Biochemist: The target is a bacterial type II R-M system restriction endonuclease: MSSHTSSFGSFIAKNGFLNEKEVAQKFNNYLNDKDAQAWLIIMGYNLNKIEHVKASVLSGYKADINVIIQIKLKQALDSENLQVKLVSNQKGFNQIDKRKLKSYQEMWNIPPNIYQLLAYFIGELKPTRKDIKYPNKRMLINEFSHTEQQELLTWLNDNKMLIVSDILKGRGEFCAEWVLVIQKIDFNMKWALKNINEVMQHYFDDGSVEISKKGSLRIGKITIQRKGGDNGRESANMLQFKIDPTELLG

The starting nanobody, numbered sequentially along its chain, is: EVQLVESGGGLVQPGGSLRLSCAASGFTFSYYRMYWVRQAPGKGLEWVATIKPDGTSTYYVDSVKGRFTISRDNAKKSLYLQMNSLRAEDTAVYYCAREPSSVVGPGDYFDALAYRGQGTLVTVSS

Folding the sequences together gives this model.
């Protein structure tokens, strides 16, 4: 059975779970969808006052959300910004943000000394040392001097609130207001809908900033890694933030 | 524990004004969407107004739009409803409510108004 039949079909059928469009369709068909009805009620809407719901999938790197729900009421048009996280296993980390280091430098005004350390970490700058795990490619955080590690941890600790807010919520018109996690394993589906402030509090956790045993970084429950999977190509020289969305399911 | 305590209700003539207040405790007030809901005698609960956590967006049921104003003071952990041009049909018990905590589904019933106060009575009568 082919999972690719048309532009709409190929969008859905690739994994059965390119489900931002499925989530948007559930909102658009809310009168017949008990989950979407619950989501609208959680968001504060009286279903009987809704004239029309139009949910749209956002694609592209400029939005911190992937679904916008527009709710037409008799004399108002409301909008809700939703980040959907789809998971198909019991547990697992998902990327929540990934950019070139220069982009983060512009967002957070990263000082030059910290930028240089992060540049070695992601492989943007190539180390000349031979006594590291990936000579001529990149460094792990635990391979920096103790002083360099402390400078990085201090900077991260001083900026952790801004970083967490920017990577989970974002800024401006398309900042996230809700996170919807949908876990579908075999024939069982679970979901959790949480406001973005509860989500940020959850992943910020105790606010600890640490170097992981594998030589990466962590803020609370958020891991900070070099993007993998590109076999060391320059396109892999990005800083990547990940969370386990299944933690929101309870 | 979440506590919401309403005040400011009373008897007022048509065309008059009242300001309702709600004092919140037991949770981080600035994290949550807040609501005013009301229940007229013999009727079900009606959502009246919503305000987003940072105070920048508000929503009103059509029957009160232009007459009622929801506001919040996150520093004082307080929610307000300014009610102007009151009408007899505004007579109700008014409840301050908070959005539910995270909800897990599908299937089970949840009470979207589980976090509400005892209410304050507003009577609009000649």
């Amino acid at each position: 059975m082919s999972s690719h039949t048309s532009s709409f079909g190929s969008f859905i059928a690739k994994n059965g779970f390119l489900n931002e469009k499925e989530v948007a369709q559930k909102f658009n068909n809310y009168l017949n969808d008990k989950d979407a009805q619950a989501w609208l009620i959680i968001m504060g809407y009286n279903l009987n006052k809704i004239e029309h719901v139009k949910a749209s999938v956002l694609s592209g790197y400029k939005a911190d959300i992937n679904v916008i729900i527009q709710i037409k009421l008799k004399q108002a048009l409301d909008s809700e910004n939703l980040q959907v996280k789809l998971v198909s296993n019991q547990k697992g980390f998902n990327q929540i943000d990934k950019r070139k280091l220069k982009s983060y430098q512009e967002m957070w005004n990263i000082p030059p000394n910290i930028y240089q350390l992060l540049a070695y970490f992601i492989g943007e700058l190539k180390p000349t040392r031979k006594d590291i795990k990936y000579p001529n490619k990149r460094m792990l955080i635990n391979e920096f001097s103790h002083t360099e590690q402390q400078e990085l941890l201090t900077w991260l600790n001083d900026n952790k609130m801004l970083i967490v807010s920017d990577i989970l919520k974002g800024r401006g018109e398309f900042c996230a207001e809700w996170v919807l996690v949908i876990q579908k394993i075999d024939f069982n589906m679970k979901w959790a809908l949480k406001n973005i402030n509860e989500v940020m509090q959850h992943y910020f956790d105790d606010g600890s900033v640490e170097i992981s045993k594998k030589g990466s970084l962590r803020i609370g429950k958020i891991t900070i890694q070099r993007k993998g999977g590109d076999n060391g190509r320059e396109s892999a020289n990005m800083l990547q933030f990940k969370i386990d969305p299944t933690e929101l399911l309870g | 524990e979440v506590q919401l305590v309403e005040s400011g209700g009373g008897l007022v003539q048509p065309g008059g004004s009242l300001r309702l207040s709600c004092a919140a405790s037991g949770f981080t007030f600035s994290y949550y969407r807040m609501y005013w809901v009301r229940q007229a005698p013999g009727k079900g609960l009606e959502w009246v107004a919503t305000i987003k956590p940072d105070g920048t967006s508000t929503y009103y049921v059509d029957s009160v739009k232009g007459r009622f104003t929801i506001s919040r003071d996150n520093a004082k952990k307080s929610l307000y409803l300014q009610m102007n041009s009151l009408r007899a049909e505004d007579t109700a018990v008014y409840y301050c409510a908070r959005e539910p905590s995270s909800v897990v589904g599908p299937g089970d019933y949840f009470d979207a108004l589980a976090y509400r106060g005892q209410g304050t009575l507003v009577t609009v009568s000649s």

Structural biologist: Every structure and binding outcome here is a computed prediction, not a measurement.

Biochemist: Suppose F110Y is introduced into the binder. What happens to its binding?

Structural biologist: It is predicted to weaken greatly. Phe110, in the binder's CDR3 loop, rests against the target's helical Ala38, Ile41 and Ile42. The variant has no reliable pose, so the hydroxyl's effect is hard to explain. The starting design remains our reference.

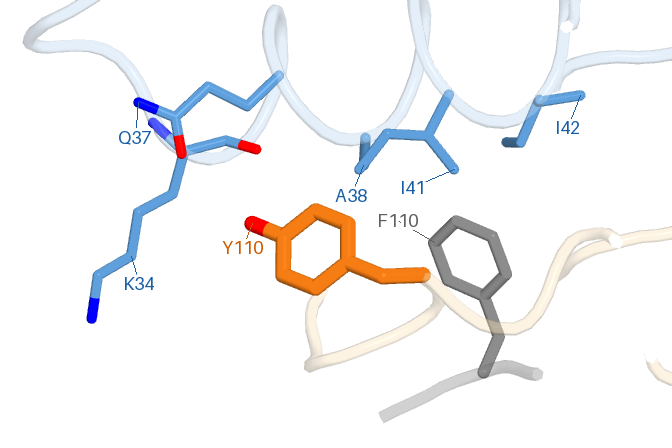
F110Y overlaid on the earlier pose, with the old side chain gray, the new one orange, and target Ala38, Ile41 and Ile42 blue. Dashes in these pictures mark polar contacts in a single prediction; the text counts only contacts that most of the models share.

Biochemist: Does Y35L make it a weaker binder?

Structural biologist: Yes, much weaker in the prediction. Tyr35 in CDR1 lies against target Gly44. The shorter leucine may not reach that far, though the model cannot place this variant with confidence.

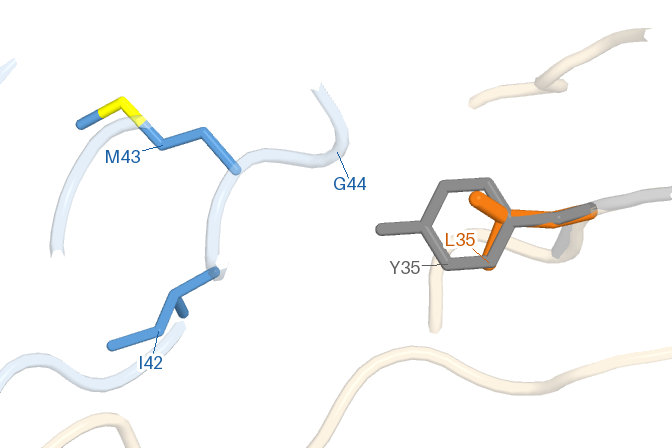
Y35L overlaid on the earlier pose, beside target Ile42, Met43 and Gly44.

Biochemist: Does a variant with Y31Q, E99V and G105S gain or lose affinity?

Structural biologist: It loses much of its predicted affinity. In the reference, binder Tyr31 contacts target Asn197 and Gln201, binder Glu99 hydrogen-bonds to target Asn195, and binder Gly105 pairs backbones with target Trp191. No convincing complex emerges, and no single mutation can be blamed.

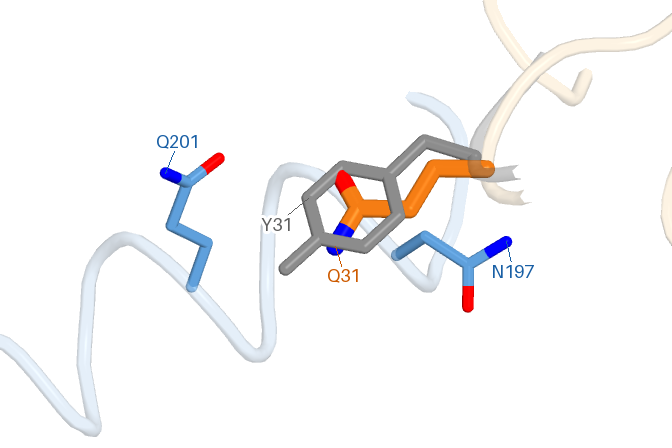
Y31Q overlaid on the earlier pose, beside target Asn197 and Gln201.

Biochemist: With T56I, A112P and A114P together, is binding increased, decreased or unchanged?

Structural biologist: Increased, by prediction, so this becomes the reference. Position 56 in CDR2 and position 114 in CDR3 make no lasting target contact before or after, while 112 only grazes target Ile41 in both. The prolines might stiffen CDR3, but the contacts don't explain the gain or single out a mutation.

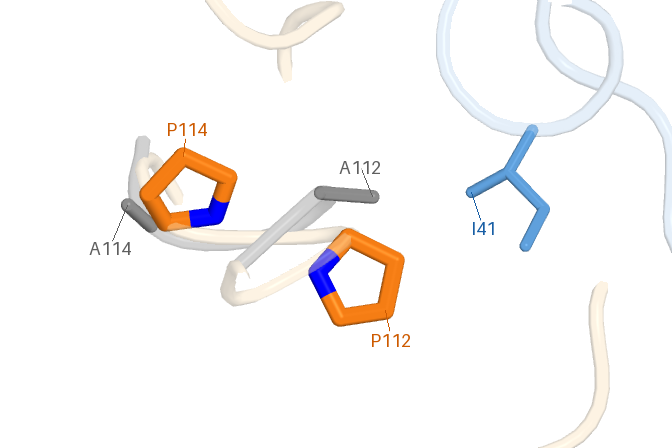
A112P and A114P, shown with target Ile41.

Biochemist: Is binding preserved in the Y31T variant?

Structural biologist: No, predicted binding is sharply reduced. Binder Tyr31 lies against target Asn197 and Gln201, hydrogen-bonding to Gln201 and, through its backbone, to Asn195 and Asn197. Threonine yields no dependable pose, perhaps because it lacks the ring's reach and broad surface.

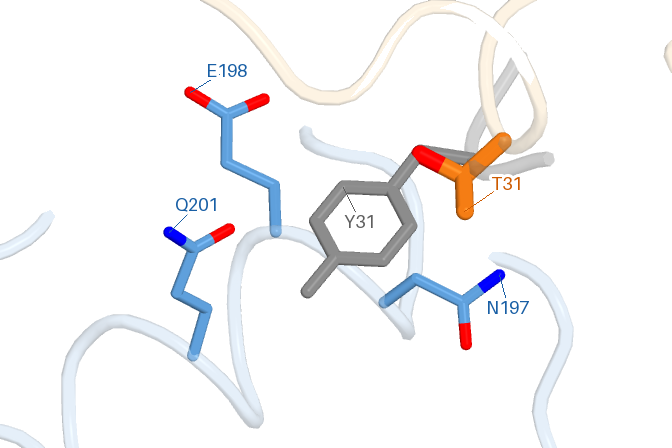
Y31T beside target Asn197, Glu198 and Gln201.

Biochemist: Does F110Y, made on the present reference, leave affinity unchanged?

Structural biologist: No, predicted affinity actually increases, and the mutation is carried forward. The ring keeps target Ala38 and Ile42 and trades Ile41 for Trp191. Binder Tyr35 gains a hydrogen bond to the target's Ile42 backbone, although binder Tyr32 and Val103 lose contacts. Since the same mutation fares badly in the starting design, its effect appears to depend on the three mutations adopted since.

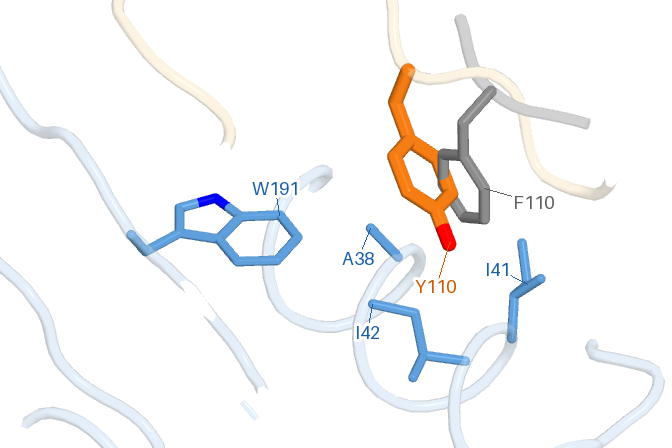
F110Y among target Ala38, Ile41, Ile42 and Trp191.

Biochemist: Suppose S102F is introduced. What happens?

Structural biologist: Little change is predicted, so the reference stays. Ser102 in CDR3 only brushes the target strand from Trp191 to Leu193. Phenylalanine reaches target Ile42, but binder Tyr110 loses that same contact, and binder Ser101 loses its backbone hydrogen bond to target Lys194. The changes may cancel.

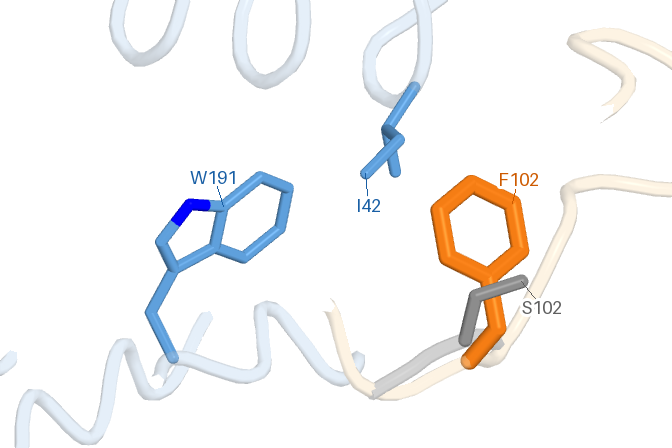
S102F with target Ile42 and Trp191.

Biochemist: Do K52L, P100S and S102Q together make a weaker binder?

Structural biologist: Yes, far weaker in the model, with no trustworthy pose. Leucine cannot keep the salt bridge from CDR2's Lys52 to target Glu177, and serine replaces the binder's Pro100 ring, which sits on target Ile42. Binder Ser102 has little contact to lose, but the three effects cannot be separated.

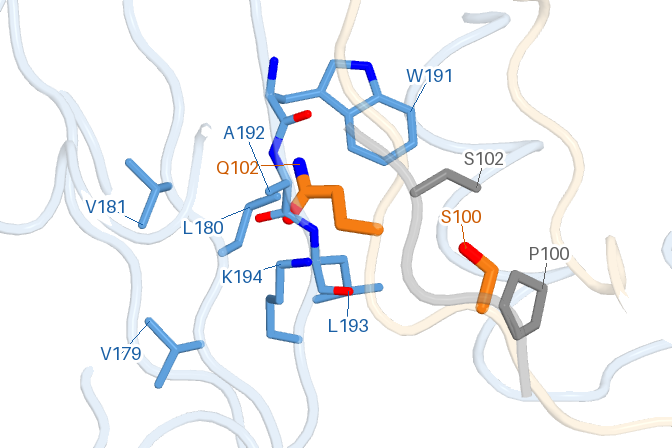
S102Q and P100S overlaid on the earlier pose, near target Val179 to Val181 and Trp191 to Lys194.

Biochemist: Does E99W gain or lose affinity compared with the reference?

Structural biologist: It is predicted to lose a great deal. Glu99 in CDR3 touches target Trp178 and hydrogen-bonds to target Asn195, despite the like charge of target Glu198 nearby. Tryptophan removes that repulsion but finds no settled pose. Its bulk, or the loss of the hydrogen-bonding carboxylate, may cost more.

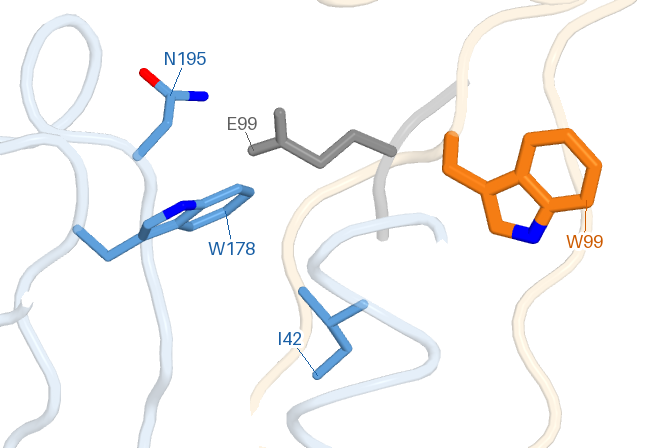
E99W with target Ile42, Trp178 and Asn195.

Biochemist: How would you classify the effect of Y110G on binding?

Structural biologist: Greatly decreased, by prediction. Binder Tyr110 covers target Ala38, Ile42 and Trp191. Glycine has no side chain to offer that hydrophobic patch, which may be why no credible complex forms in the model.

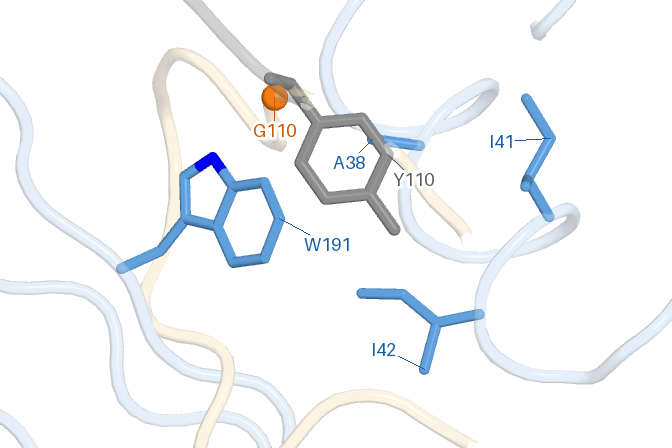
Y110G overlaid on the earlier pose, among target Ala38, Ile41, Ile42 and Trp191.

Biochemist: Is binding preserved with V104L?

Structural biologist: No, modelled binding is much reduced. Val104 in CDR3 nestles against target Trp191 and shares a backbone hydrogen bond with it. Leucine instead touches target Ala192 and Leu249. Elsewhere, binder Tyr35 and Glu99 lose contacts, and gains at binder Tyr32, Asp62 and Lys65 apparently don't compensate.

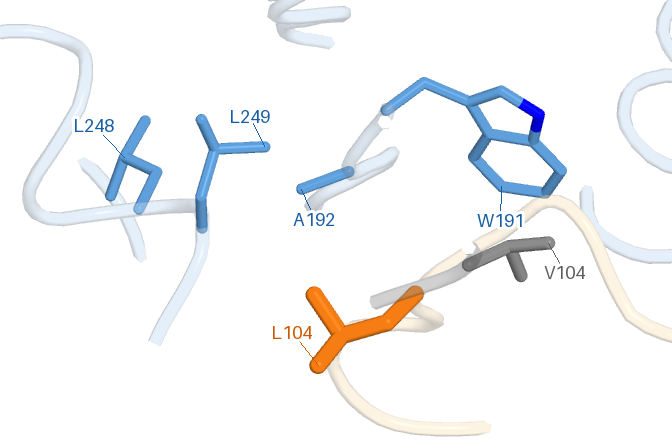
V104L with target Trp191, Ala192, Leu248 and Leu249.

Biochemist: Does V104E leave affinity intact?

Structural biologist: No, predicted affinity drops steeply, and the pose is uncertain. Glutamate brings a charge to where valine meets target Trp191. Taken with leucine, this suggests that the site prefers a compact nonpolar side chain.

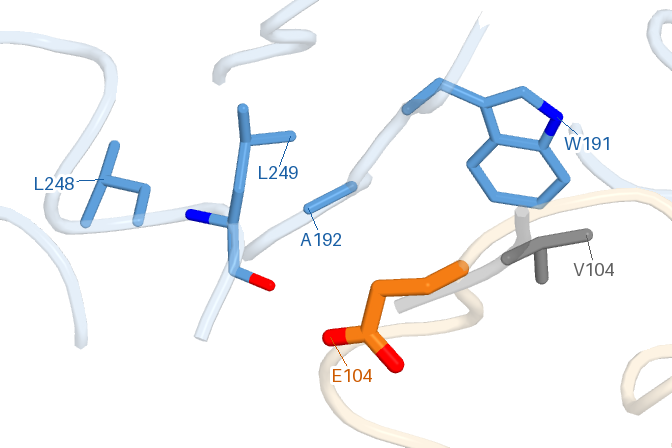
V104E with target Trp191, Ala192, Leu248 and Leu249.

Biochemist: Suppose Y31V, Y35F and P53V are introduced together. What happens?

Structural biologist: Binding is expected to weaken severely, with no reliable placement. The binder gives up the Tyr31 ring that meets target Asn197 and Gln201, and the Tyr35 hydroxyl that bonds to the target's Ile42 backbone. Pro53 in CDR2 only skims target Asn197, though it may shape its loop. Any of the three could contribute.

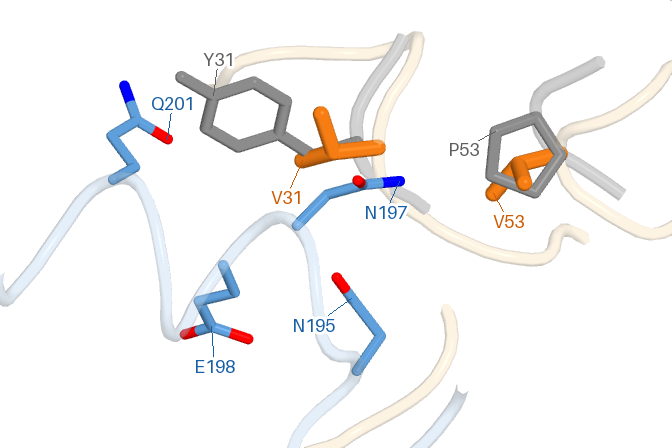
Y31V and P53V with target Asn195, Asn197, Glu198 and Gln201.

Biochemist: Does S101G make it a weaker binder?

Structural biologist: Not weaker; it is predicted to be stronger, and becomes the reference. Ser101 in CDR3 hydrogen-bonds to target Lys194 and Glu198, whereas glycine pairs backbones with target Asn195, perhaps helped by its greater backbone freedom. Binder Tyr32 regains its bond to target Glu198, and binder Lys52 gains one to the target's Ser79 backbone, although binder Tyr35 and Glu99 lose contacts.

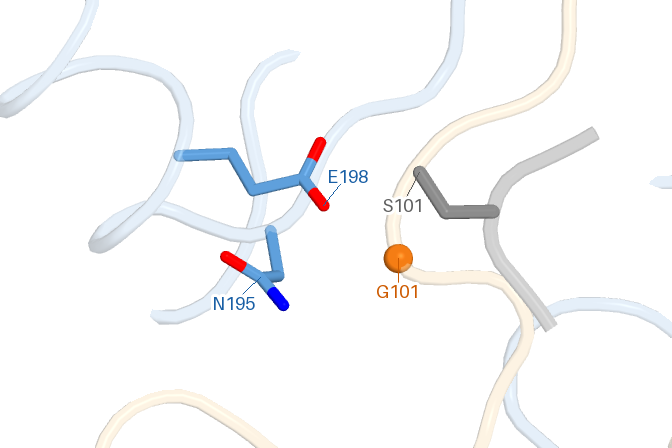
S101G beside target Asn195 and Glu198, with the old binder overlaid on the new pose.

Biochemist: Does Y31E gain or lose affinity?

Structural biologist: It loses heavily in the prediction. Glutamate still touches target Asn197, but the contact with target Gln201 and the backbone hydrogen bonds to target Asn195 and Asn197 disappear. The tyrosine ring may help hold the CDR1 backbone where those bonds can form.

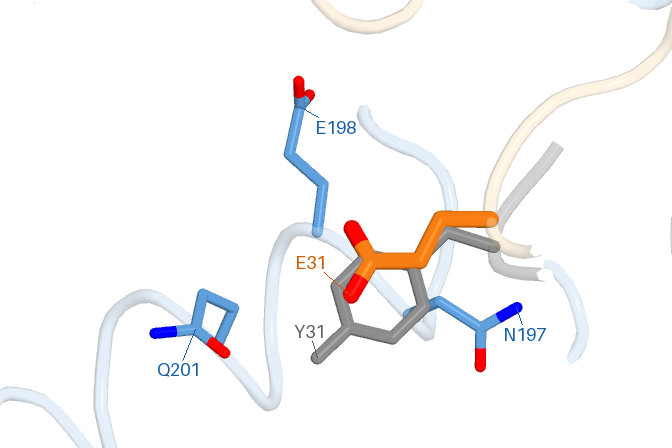
Y31E beside target Asn197, Glu198 and Gln201.

Biochemist: With Y32N, is binding increased, decreased or unchanged?

Structural biologist: Markedly decreased, as computed. Tyr32 in CDR1 both leans on target Glu198 and hydrogen-bonds to it. Asparagine can donate a hydrogen bond but is probably too short to do both jobs, though there is no firm pose to confirm that.

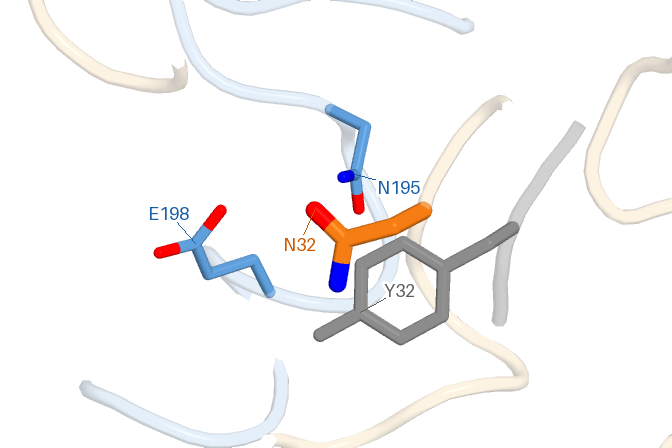
Y32N beside target Asn195 and Glu198.

Biochemist: Is binding preserved with G101Q, P106V and Y110L?

Structural biologist: No, predicted binding is greatly reduced, and the complex is poorly defined. In the reference, binder Gly101 pairs with target Asn195, binder Pro106 lightly touches the target around Met189, and binder Tyr110 meets target Ala38 and Trp191. Altered loop shape or the missing aromatic ring could matter, but neither is isolated.

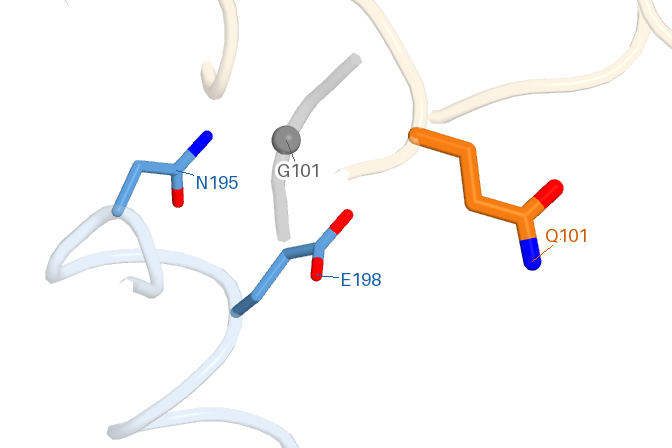
G101Q overlaid on the earlier pose, beside target Asn195 and Glu198.

Biochemist: Which design is best overall?

Structural biologist: The one carrying T56I, S101G, F110Y, A112P and A114P. It is predicted to bind far better than the start, with a confidently modelled interface: EVQLVESGGGLVQPGGSLRLSCAASGFTFSYYRMYWVRQAPGKGLEWVATIKPDGISTYYVDSVKGRFTISRDNAKKSLYLQMNSLRAEDTAVYYCAREPGSVVGPGDYYDPLPYRGQGTLVTVSS

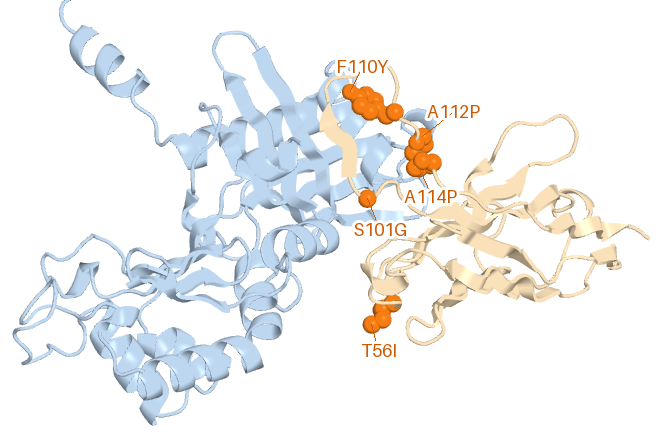
The final complex, with the target pale blue, the binder pale orange, and side chains that differ from the start as orange spheres.

Biochemist: What does this target want from a binder?

Structural biologist: The predictions favor tyrosines at binder positions 31 and 32, against the target helix bearing Asn197, Glu198 and Gln201. Positive charges at binder Arg33 and Lys52 meet target Glu80 and Glu177, although neither is tested alone.

In CDR3, they favor backbone pairing, with binder Gly101, Val103 and Gly105 bonding to target Asn195, Leu193 and Trp191, respectively. They also favor glutamate at 99, a compact valine at 104, and an aromatic ring at 110 over target Ala38. Tyrosine is the better ring there once binder Ile56, Pro112 and Pro114 are present.

They argue against replacing the rings at 31, 32, 35 or 110 with smaller side chains, putting tryptophan at 99, or adding length or negative charge at 104.